# Mutating a minibinder against an AsnC family regulator

The target was a putative AsnC family transcriptional regulator from Pseudomonadota.

Target sequence: MTDAIDQLLINALMEDSRRSLKALAQISGLSAPSVSERLRRLEERGVLRGYTVEVDPRSFGYQLQAIVRIRPLPGQLQEVERQIVAIPEFTECDKVTGEDCFIARLHVRSMEQLDTLLDRLNVLAETNTAIIKKTPVKRRLPPME

Starting binder: GGRRILTVPFINSVNGRRRLSVDLTDPAEAIPVLRTVIPYFERKREATRSSRDKSRRNRRLLRQIRRSLRRLQRALRELERQQ

Structure prediction before any mutation:
């Protein structure tokens, strides 16, 4: 169970994960040792799972993104999943209920790369690809309360 | 409804199993997507047309690319007139 102080600390770190214990203490009204102990407990419980950086893939030439709906042919579900996992340009993939078993996000440097990567699935699955126009909401944590 | 979706076979599709969809509803958003997609289809048309492969499969592919390209180009022209 997280309390209001825990949620304040989590929110502060989500805004800037490089915030110091001193800054977090200021924000929370706690001493730095108390903040450190709370963070340790949040990590131990698995509430805080890690710290990361955000990187813009366009810096590496990935100017195109697509959403690909993937419907495996009968008997091919596991092989399709293995192929998706093996293609690192798929940066997200959800296995969903319904007729389209996978919905994935693909980052590519060109339409030719997109074609080449999807060709790996060609005999295993039906696909429908939509080029991403914009991403109005980037991945974020849903409300804690 | 109010949504307009253009779906074409993606190039090198086997049995029509690979599709590309473009949402045409908002010209400001659709035109840049079409301007990315159309040049790719044009390059594949030319590569397929100039290939020495005279097989029935290659001729069918060329016809498919030409049909898709005409639909994409018509959509672009229509949207540009609405601007």
């Amino acid at each position: 169970m997280t309390d209001a102080i825990d949620q304040l600390l989590i929110n502060a770190l989500m805004e800037d994960s490089r915030r110091s214990l001193k800054a977090l203490a200021q924000i929370s009204g706690l001493s730095a040792p108390s903040v450190s102990e709370r963070l340790r407990r949040l990590e131990e419980r698995g509430v805080l799972r890690g710290y990361t950086v955000e990187v813009d893939p366009r810096s590496f030439g990935y100017q195109l993104q697509a959403i690909v709906r993937i419907r495996p042919l009968p008997g091919q579900l596991q092989e399709v999943e293995r192929q998706i996992v093996a293609i690192p340009e798929f940066t997200e993939c959800d296995k969903v209920t319904g007729e389209d078993c996978f919905i994935a996000r693909l980052h590519v440097r060109s339409m030719e790369q997109l074609d080449t990567l999807l060709d790996r699935l060609n005999v295993l699955a039906e696909t429908n690809t939509a080029i991403i126009k914009k991403t109005p909401v980037k991945r974020r944590l849903p409300p804690m309360e | 409804g109010g949504r307009r979706i253009l779906t074409v076979p993606f190039i090198n599709s086997v049995n029509g199993r690979r599709r590309l969809s473009v949402d045409l509803t908002d010209p400001a958003e659709a035109i840049p997507v079409l301007r990315t997609v159309i040049p790719y289809f044009e390059r594949k048309r030319e590569a397929t047309r100039s290939s020495r492969d005279k097989s029935r499969r290659n001729r069918r592919l060329l016809r498919q690319i030409r049909r898709s390209l005409r639909r994409l180009q018509r959509a672009l022209r229509e949207l540009e007139r609405q601007q």

All structures and binding changes here were predicted by computation, and none was checked by measurement.

## 1. Y40R

Binder Y40, in the first helix, lay against target M111, E112 and D115 and hydrogen-bonded to D115. Summary for Y40R: a predicted setback against the starting design, the first incumbent.

Arginine kept those neighbors and formed a salt bridge with target D115, but binder F10 and L20 each lost a hydrophobic contact. The charge pair probably could not repay the poorer packing.

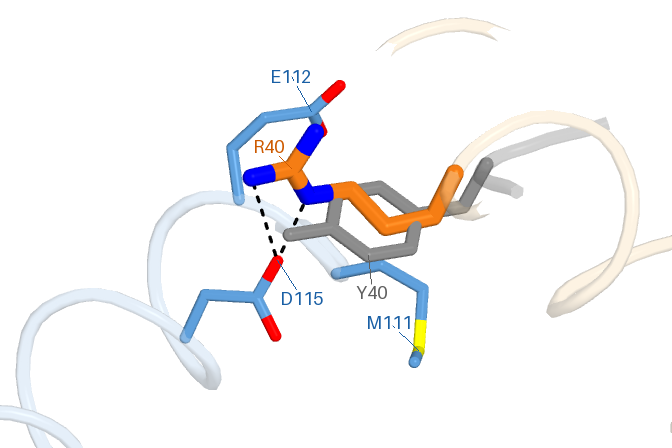
Y40R beside target M111, E112 and D115, with the old side chain gray, the new one orange and target residues blue. Only one of the repeated predictions is pictured each time, with dashes for its possible hydrogen bonds; the description keeps to bonds found in a majority of the models.

## 2. V33L and R43L

In the same helix, V33 touched target I131 and R43 paired with target E112. Think of these mutations as a downgrade to predicted binding.

L33 still reached target I131, but L43 made no lasting contact, and binder T36 lost target M111. The missing salt bridge was a plausible cause, though neither mutation was tested alone.

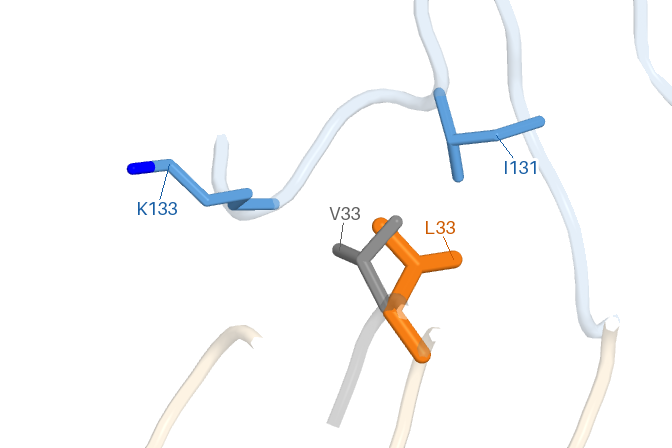
V33L with target I131 and K133.

## 3. L20V and S21Q

On the binder's second strand, L20 rested against target T129 and I131, while S21 hydrogen-bonded to target N128 and, backbone to backbone, T129. The predicted direction for binding was downward.

Q21 kept the backbone pairing but lost the bond to target N128, and the shorter V20 only grazed its partners. Either loss could have mattered.

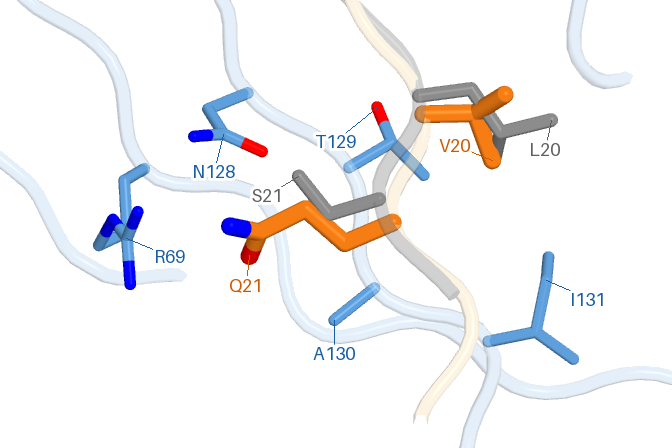
L20V and S21Q with target R69 and N128 through I131.

## 4. D23L and T36I

Binder strand residue D23 formed a salt bridge with target K133, and helical T36 touched target L64 and M111. Summary for this pair: a computed setback.

I36 kept both contacts, whereas L23 hardly reached target K133, making the lost charge pair the likelier culprit.

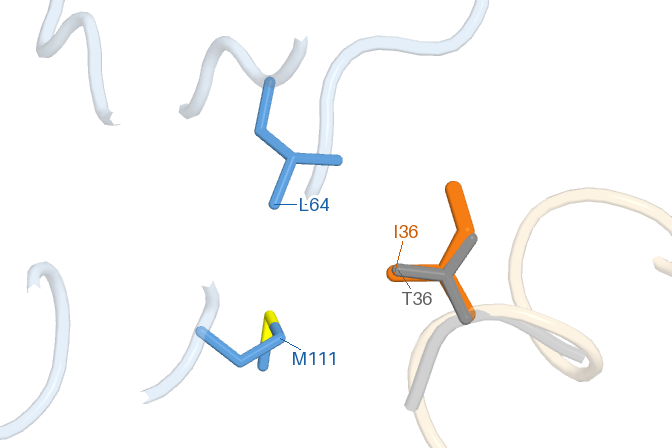
T36I with target L64 and M111.

## 5. S21W and Y40M

S21 bonded to target N128 and T129, while Y40 covered target M111, E112 and D115. Think of this mutant as a large downgrade to expected binding.

No reliable bound arrangement emerged, so contacts could not explain the result. Removing hydrogen-bonding hydroxyls from both strand and helix may have contributed.

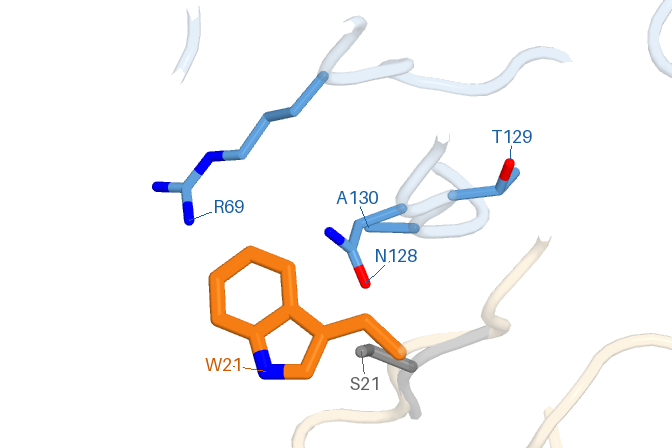
S21W with target R69, N128, T129 and A130.

## 6. I11H and S21H

Binder loop residue I11 grazed target D115, and S21 bonded to target N128 and T129. Predicted binding moved in neither direction appreciably, so the incumbent stayed.

H11 remained peripheral. H21 preserved both bonds and also leaned on target N128, suggesting that a larger polar side chain could do serine's job.

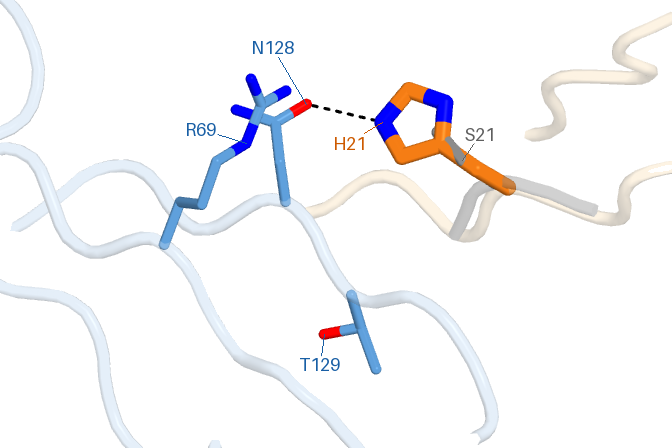
S21H with target R69, N128 and T129.

## 7. S13G

S13, in the same binder loop, had no stable contact with the target. Summary for S13G: a predicted improvement, and the mutant became the incumbent.

Glycine made no stable contact either, so contacts did not explain the gain. It permits backbone angles that serine disfavors, which may have relaxed the loop.

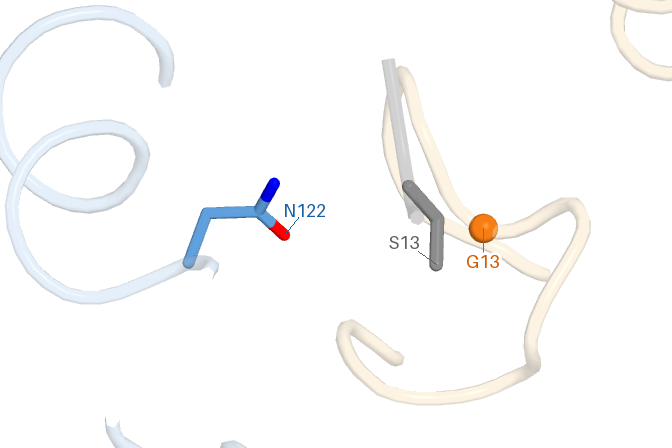
S13G with target N122.

## 8. R18V and R19Q

Binder strand residue R18 formed salt bridges with target D115 and D119, bonded to the D115 backbone, and touched L118 and N122. Binder R19 paired with the backbone of target T127 and T129 and rested on N128. Think of these mutations as a modelled downgrade to binding.

V18 retained only target L118 and N122, and Q19 only the backbone pairing. Valine's short reach or the lost packing at position 19 might have been responsible.

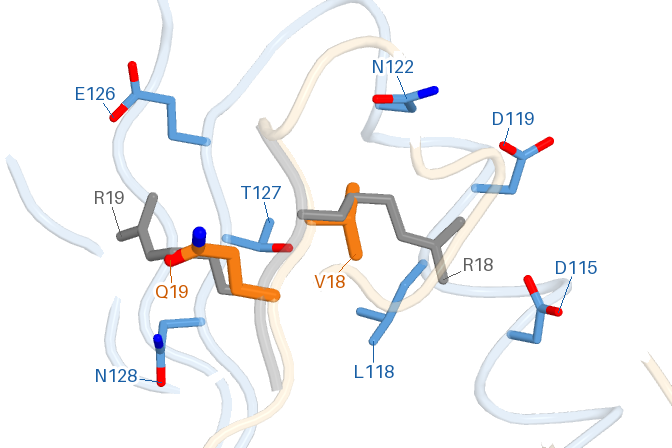
R18V and R19Q with target residues including D115, L118, D119, N122 and N128.

## 9. R18M and R66E

R18 again started out engaging target D115, L118, D119 and N122, while R66, in the binder's second helix, had no lasting target contact. The predicted direction for binding was upward, and both mutations joined S13G in the incumbent.

M18 lay against target L118, N122 and T127, and binder R17 gained a bond to the target N122 backbone. The salt bridges thus appeared dispensable here. A long, flexible hydrophobe may have suited the site, although R66E could also have contributed.

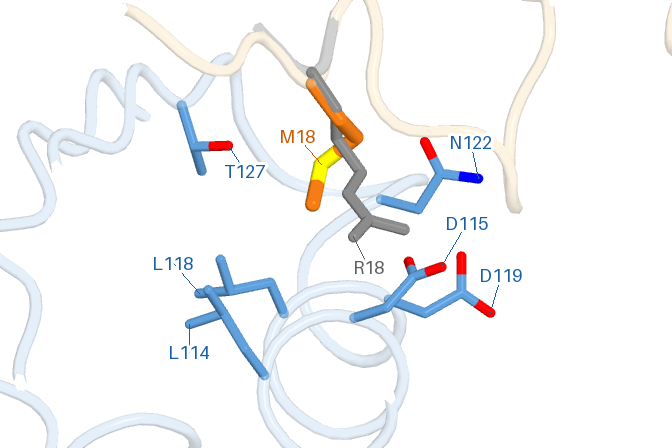
R18M with target L114, D115, L118, D119, N122 and T127.

## 10. L20F and S21A

L20 sat against target T129 and I131, and S21 bonded to target N128 and T129. Summary for this pair: a predicted setback.

F20 additionally reached target M111, which gained binder V37 as a partner but lost T36. A21 kept only the backbone pairing. Ring bulk or the missing bond to target N128 may have outweighed the added packing.

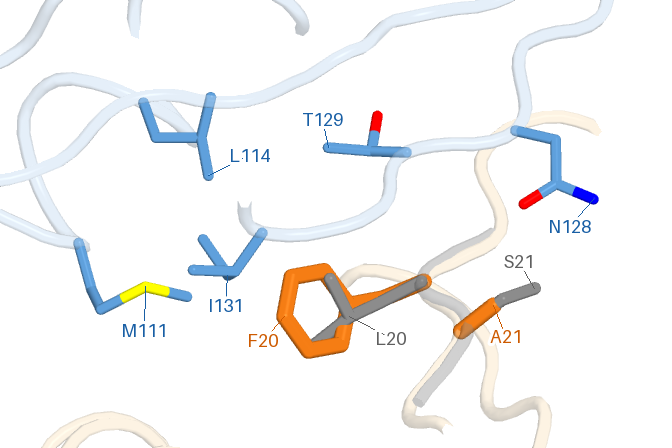
L20F and S21A with target M111, L114, N128, T129 and I131.

## 11. L20A and K44R

L20 contacted target T129 and I131, while K44, in the binder's first helix, just brushed target D115. Think of this mutant as a large downgrade to predicted binding.

R44 formed a salt bridge with target D115, but A20 lost target I131 and scarcely met T129. Alanine probably left a gap in the hydrophobic packing.

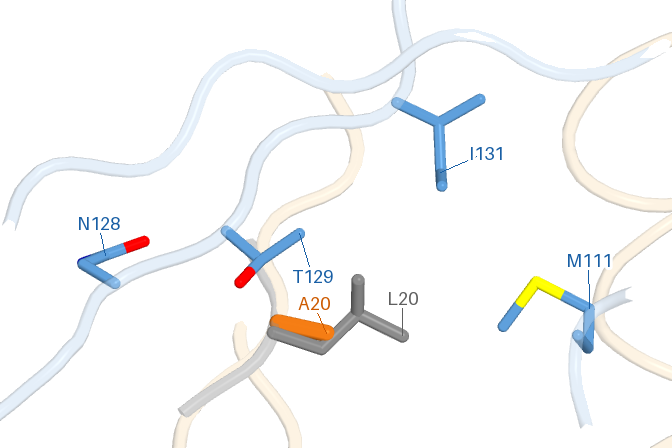
L20A with target M111, N128, T129 and I131.

## 12. T25S

Binder loop residue T25 had no persistent target contact. Computed binding showed no real shift, and the incumbent stayed.

Serine likewise made none, so the deleted methyl group probably mattered little to the interface.

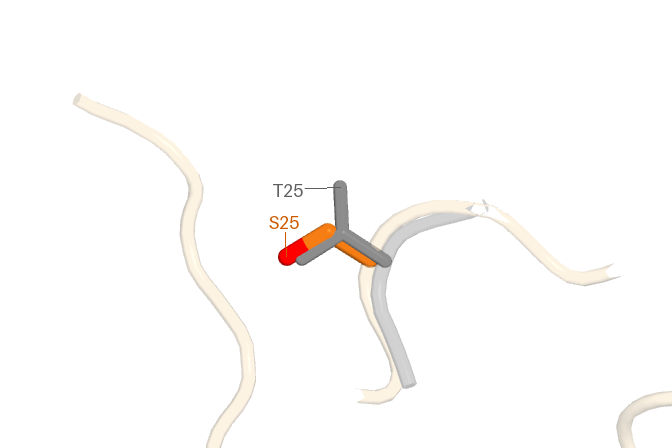
T25S, with no target residue near enough to draw.

## 13. I11G and I65T

I11 skimmed target D115, and I65, in the binder's second helix, had no stable target contact. Summary for this pair: a predicted improvement, with both carried into the incumbent.

Neither position gained contacts. Binder M18 traded target N122 and T127 for D115, while target M111 gained binder V37 and lost F10. Another glycine may have let the loop settle differently, but its effect could not be separated from that of I65T.

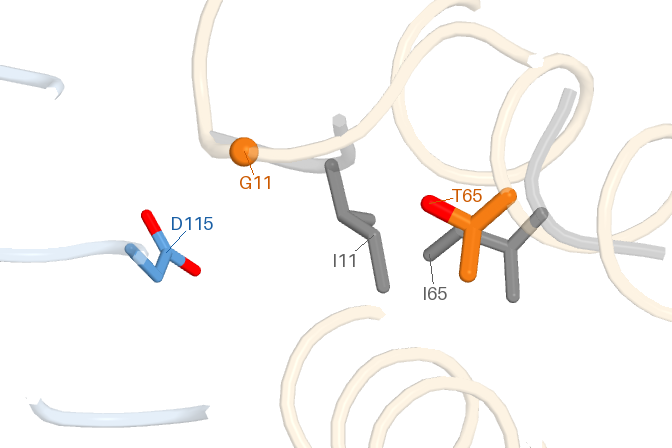
I11G and I65T with target D115.

## 14. L20E and K44R

L20 still touched target T129 and I131, and K44 now formed a salt bridge with target D115. Think of these mutations as a severe downgrade to modelled binding.

R44 preserved the bridge, while E20 kept target T129 but lost I131. Placing a carboxylate in largely nonpolar surroundings was probably costly.

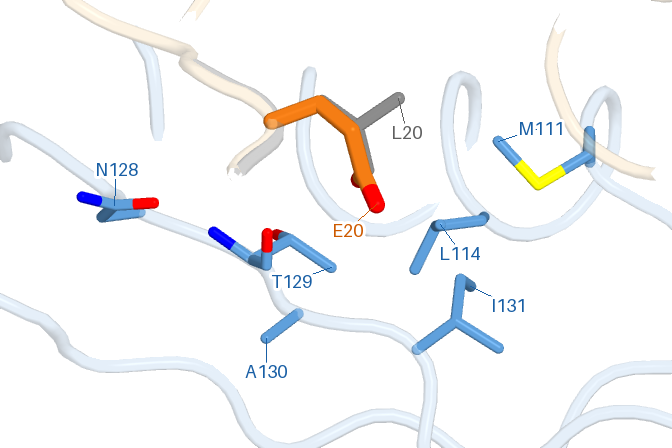
L20E with target M111, L114 and N128 through I131.

## 15. P32A and T36I

In the binder's first helix, P32 made no lasting target contact and T36 touched target L64. Predicted binding stayed about level, so neither mutation was kept.

A32 remained uninvolved, and I36 added target M111 without evident benefit. This tolerance supported D23L as the likelier problem in mutant 4.

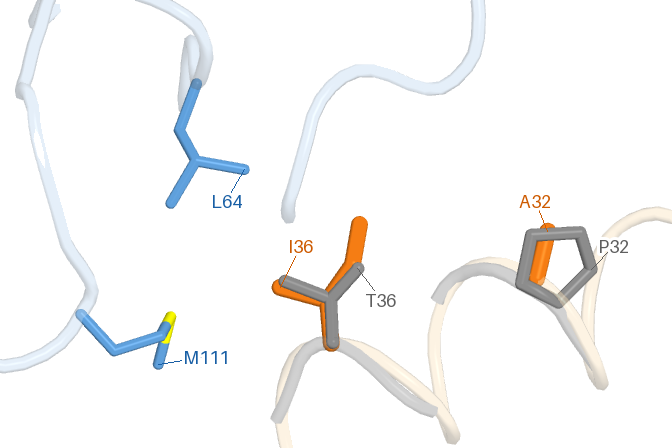
P32A and T36I with target L64 and M111.

## 16. R17H and L20V

Binder loop residue R17 touched target L73 and E126 and bonded to the backbones of N122 and T127. Binder L20 covered target T129 and I131. Summary for this pair: a computed setback.

H17 lost the bond to target N122, and V20 lost target I131 and only grazed N128 and T129. As in mutant 3, valine looked too short, though R17H may have shared the blame.

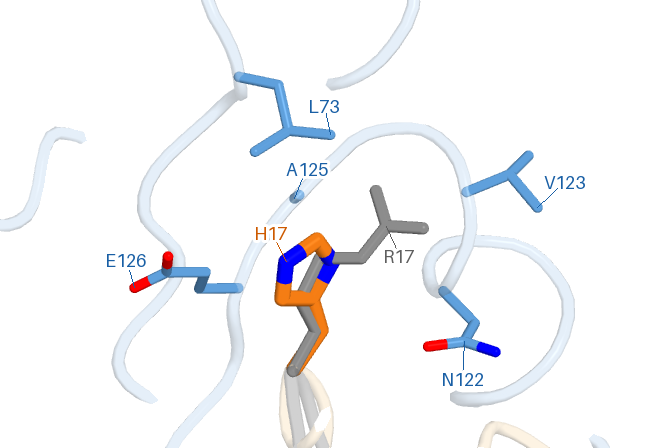
R17H with target L73, N122, V123, A125 and E126.

## 17. N15D and K44R

Binder loop residue N15 lightly touched target N122, and K44 paired with target D115. Think of this mutant as neutral for predicted binding, leaving the incumbent in place.

D15 had no stable contact, and R44 kept the salt bridge. Arginine's apparent harmlessness pointed to position 20 as the source of the large losses in mutants 11 and 14.

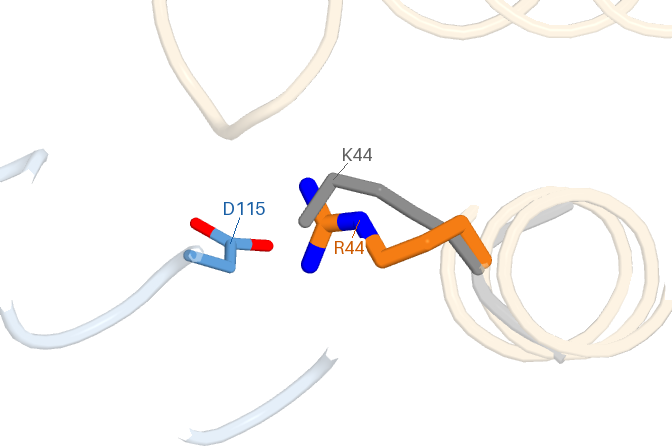
K44R with target D115.

## The best design and what the predictions favored

Mutant 13 was the overall best, carrying I11G, S13G, R18M, I65T and R66E. Its predicted binding was far better than the starting design's, with a confidently modelled interface.

Final binder: GGRRILTVPFGNGVNGRMRLSVDLTDPAEAIPVLRTVIPYFERKREATRSSRDKSRRNRRLLRQTERSLRRLQRALRELERQQ

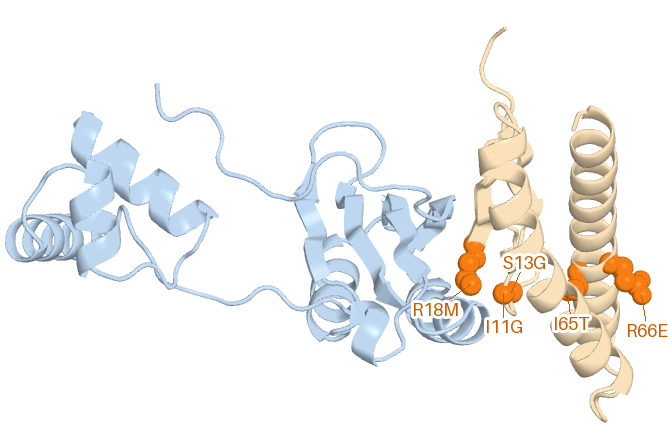
The final complex, with the target pale blue, the binder pale orange and side chains changed from the start as orange spheres.

The predictions favored backbone pairing of binder residues 17, 19 and 21 with target T127 and T129. Along that stretch, they preferred leucine at 20 to reach target I131, a hydrogen-bonding side chain at 21 for target N128, and an acid at 23 for target K133. The best design also set methionine at 18 against target L118 and arginine at 17 against target L73 and E126. Glycine helped at binder loop position 13, the only gain isolated to one mutation, and possibly at 11.

On the binder helix, the favored arrangement placed V33, T36 and V37 against target I131, L64 and M111, respectively, with tyrosine at 40 bonding to target D115. Binder E29, R43 and K44 supplied complementary charges for target K133, E112 and D115.

The predictions argued against arginine at binder position 40 and, less directly, leucine in place of the charges at 23 or 43. The most consistent warning concerned binder L20: every mutant that made it smaller, aromatic or charged fared worse, although each carried a second mutation.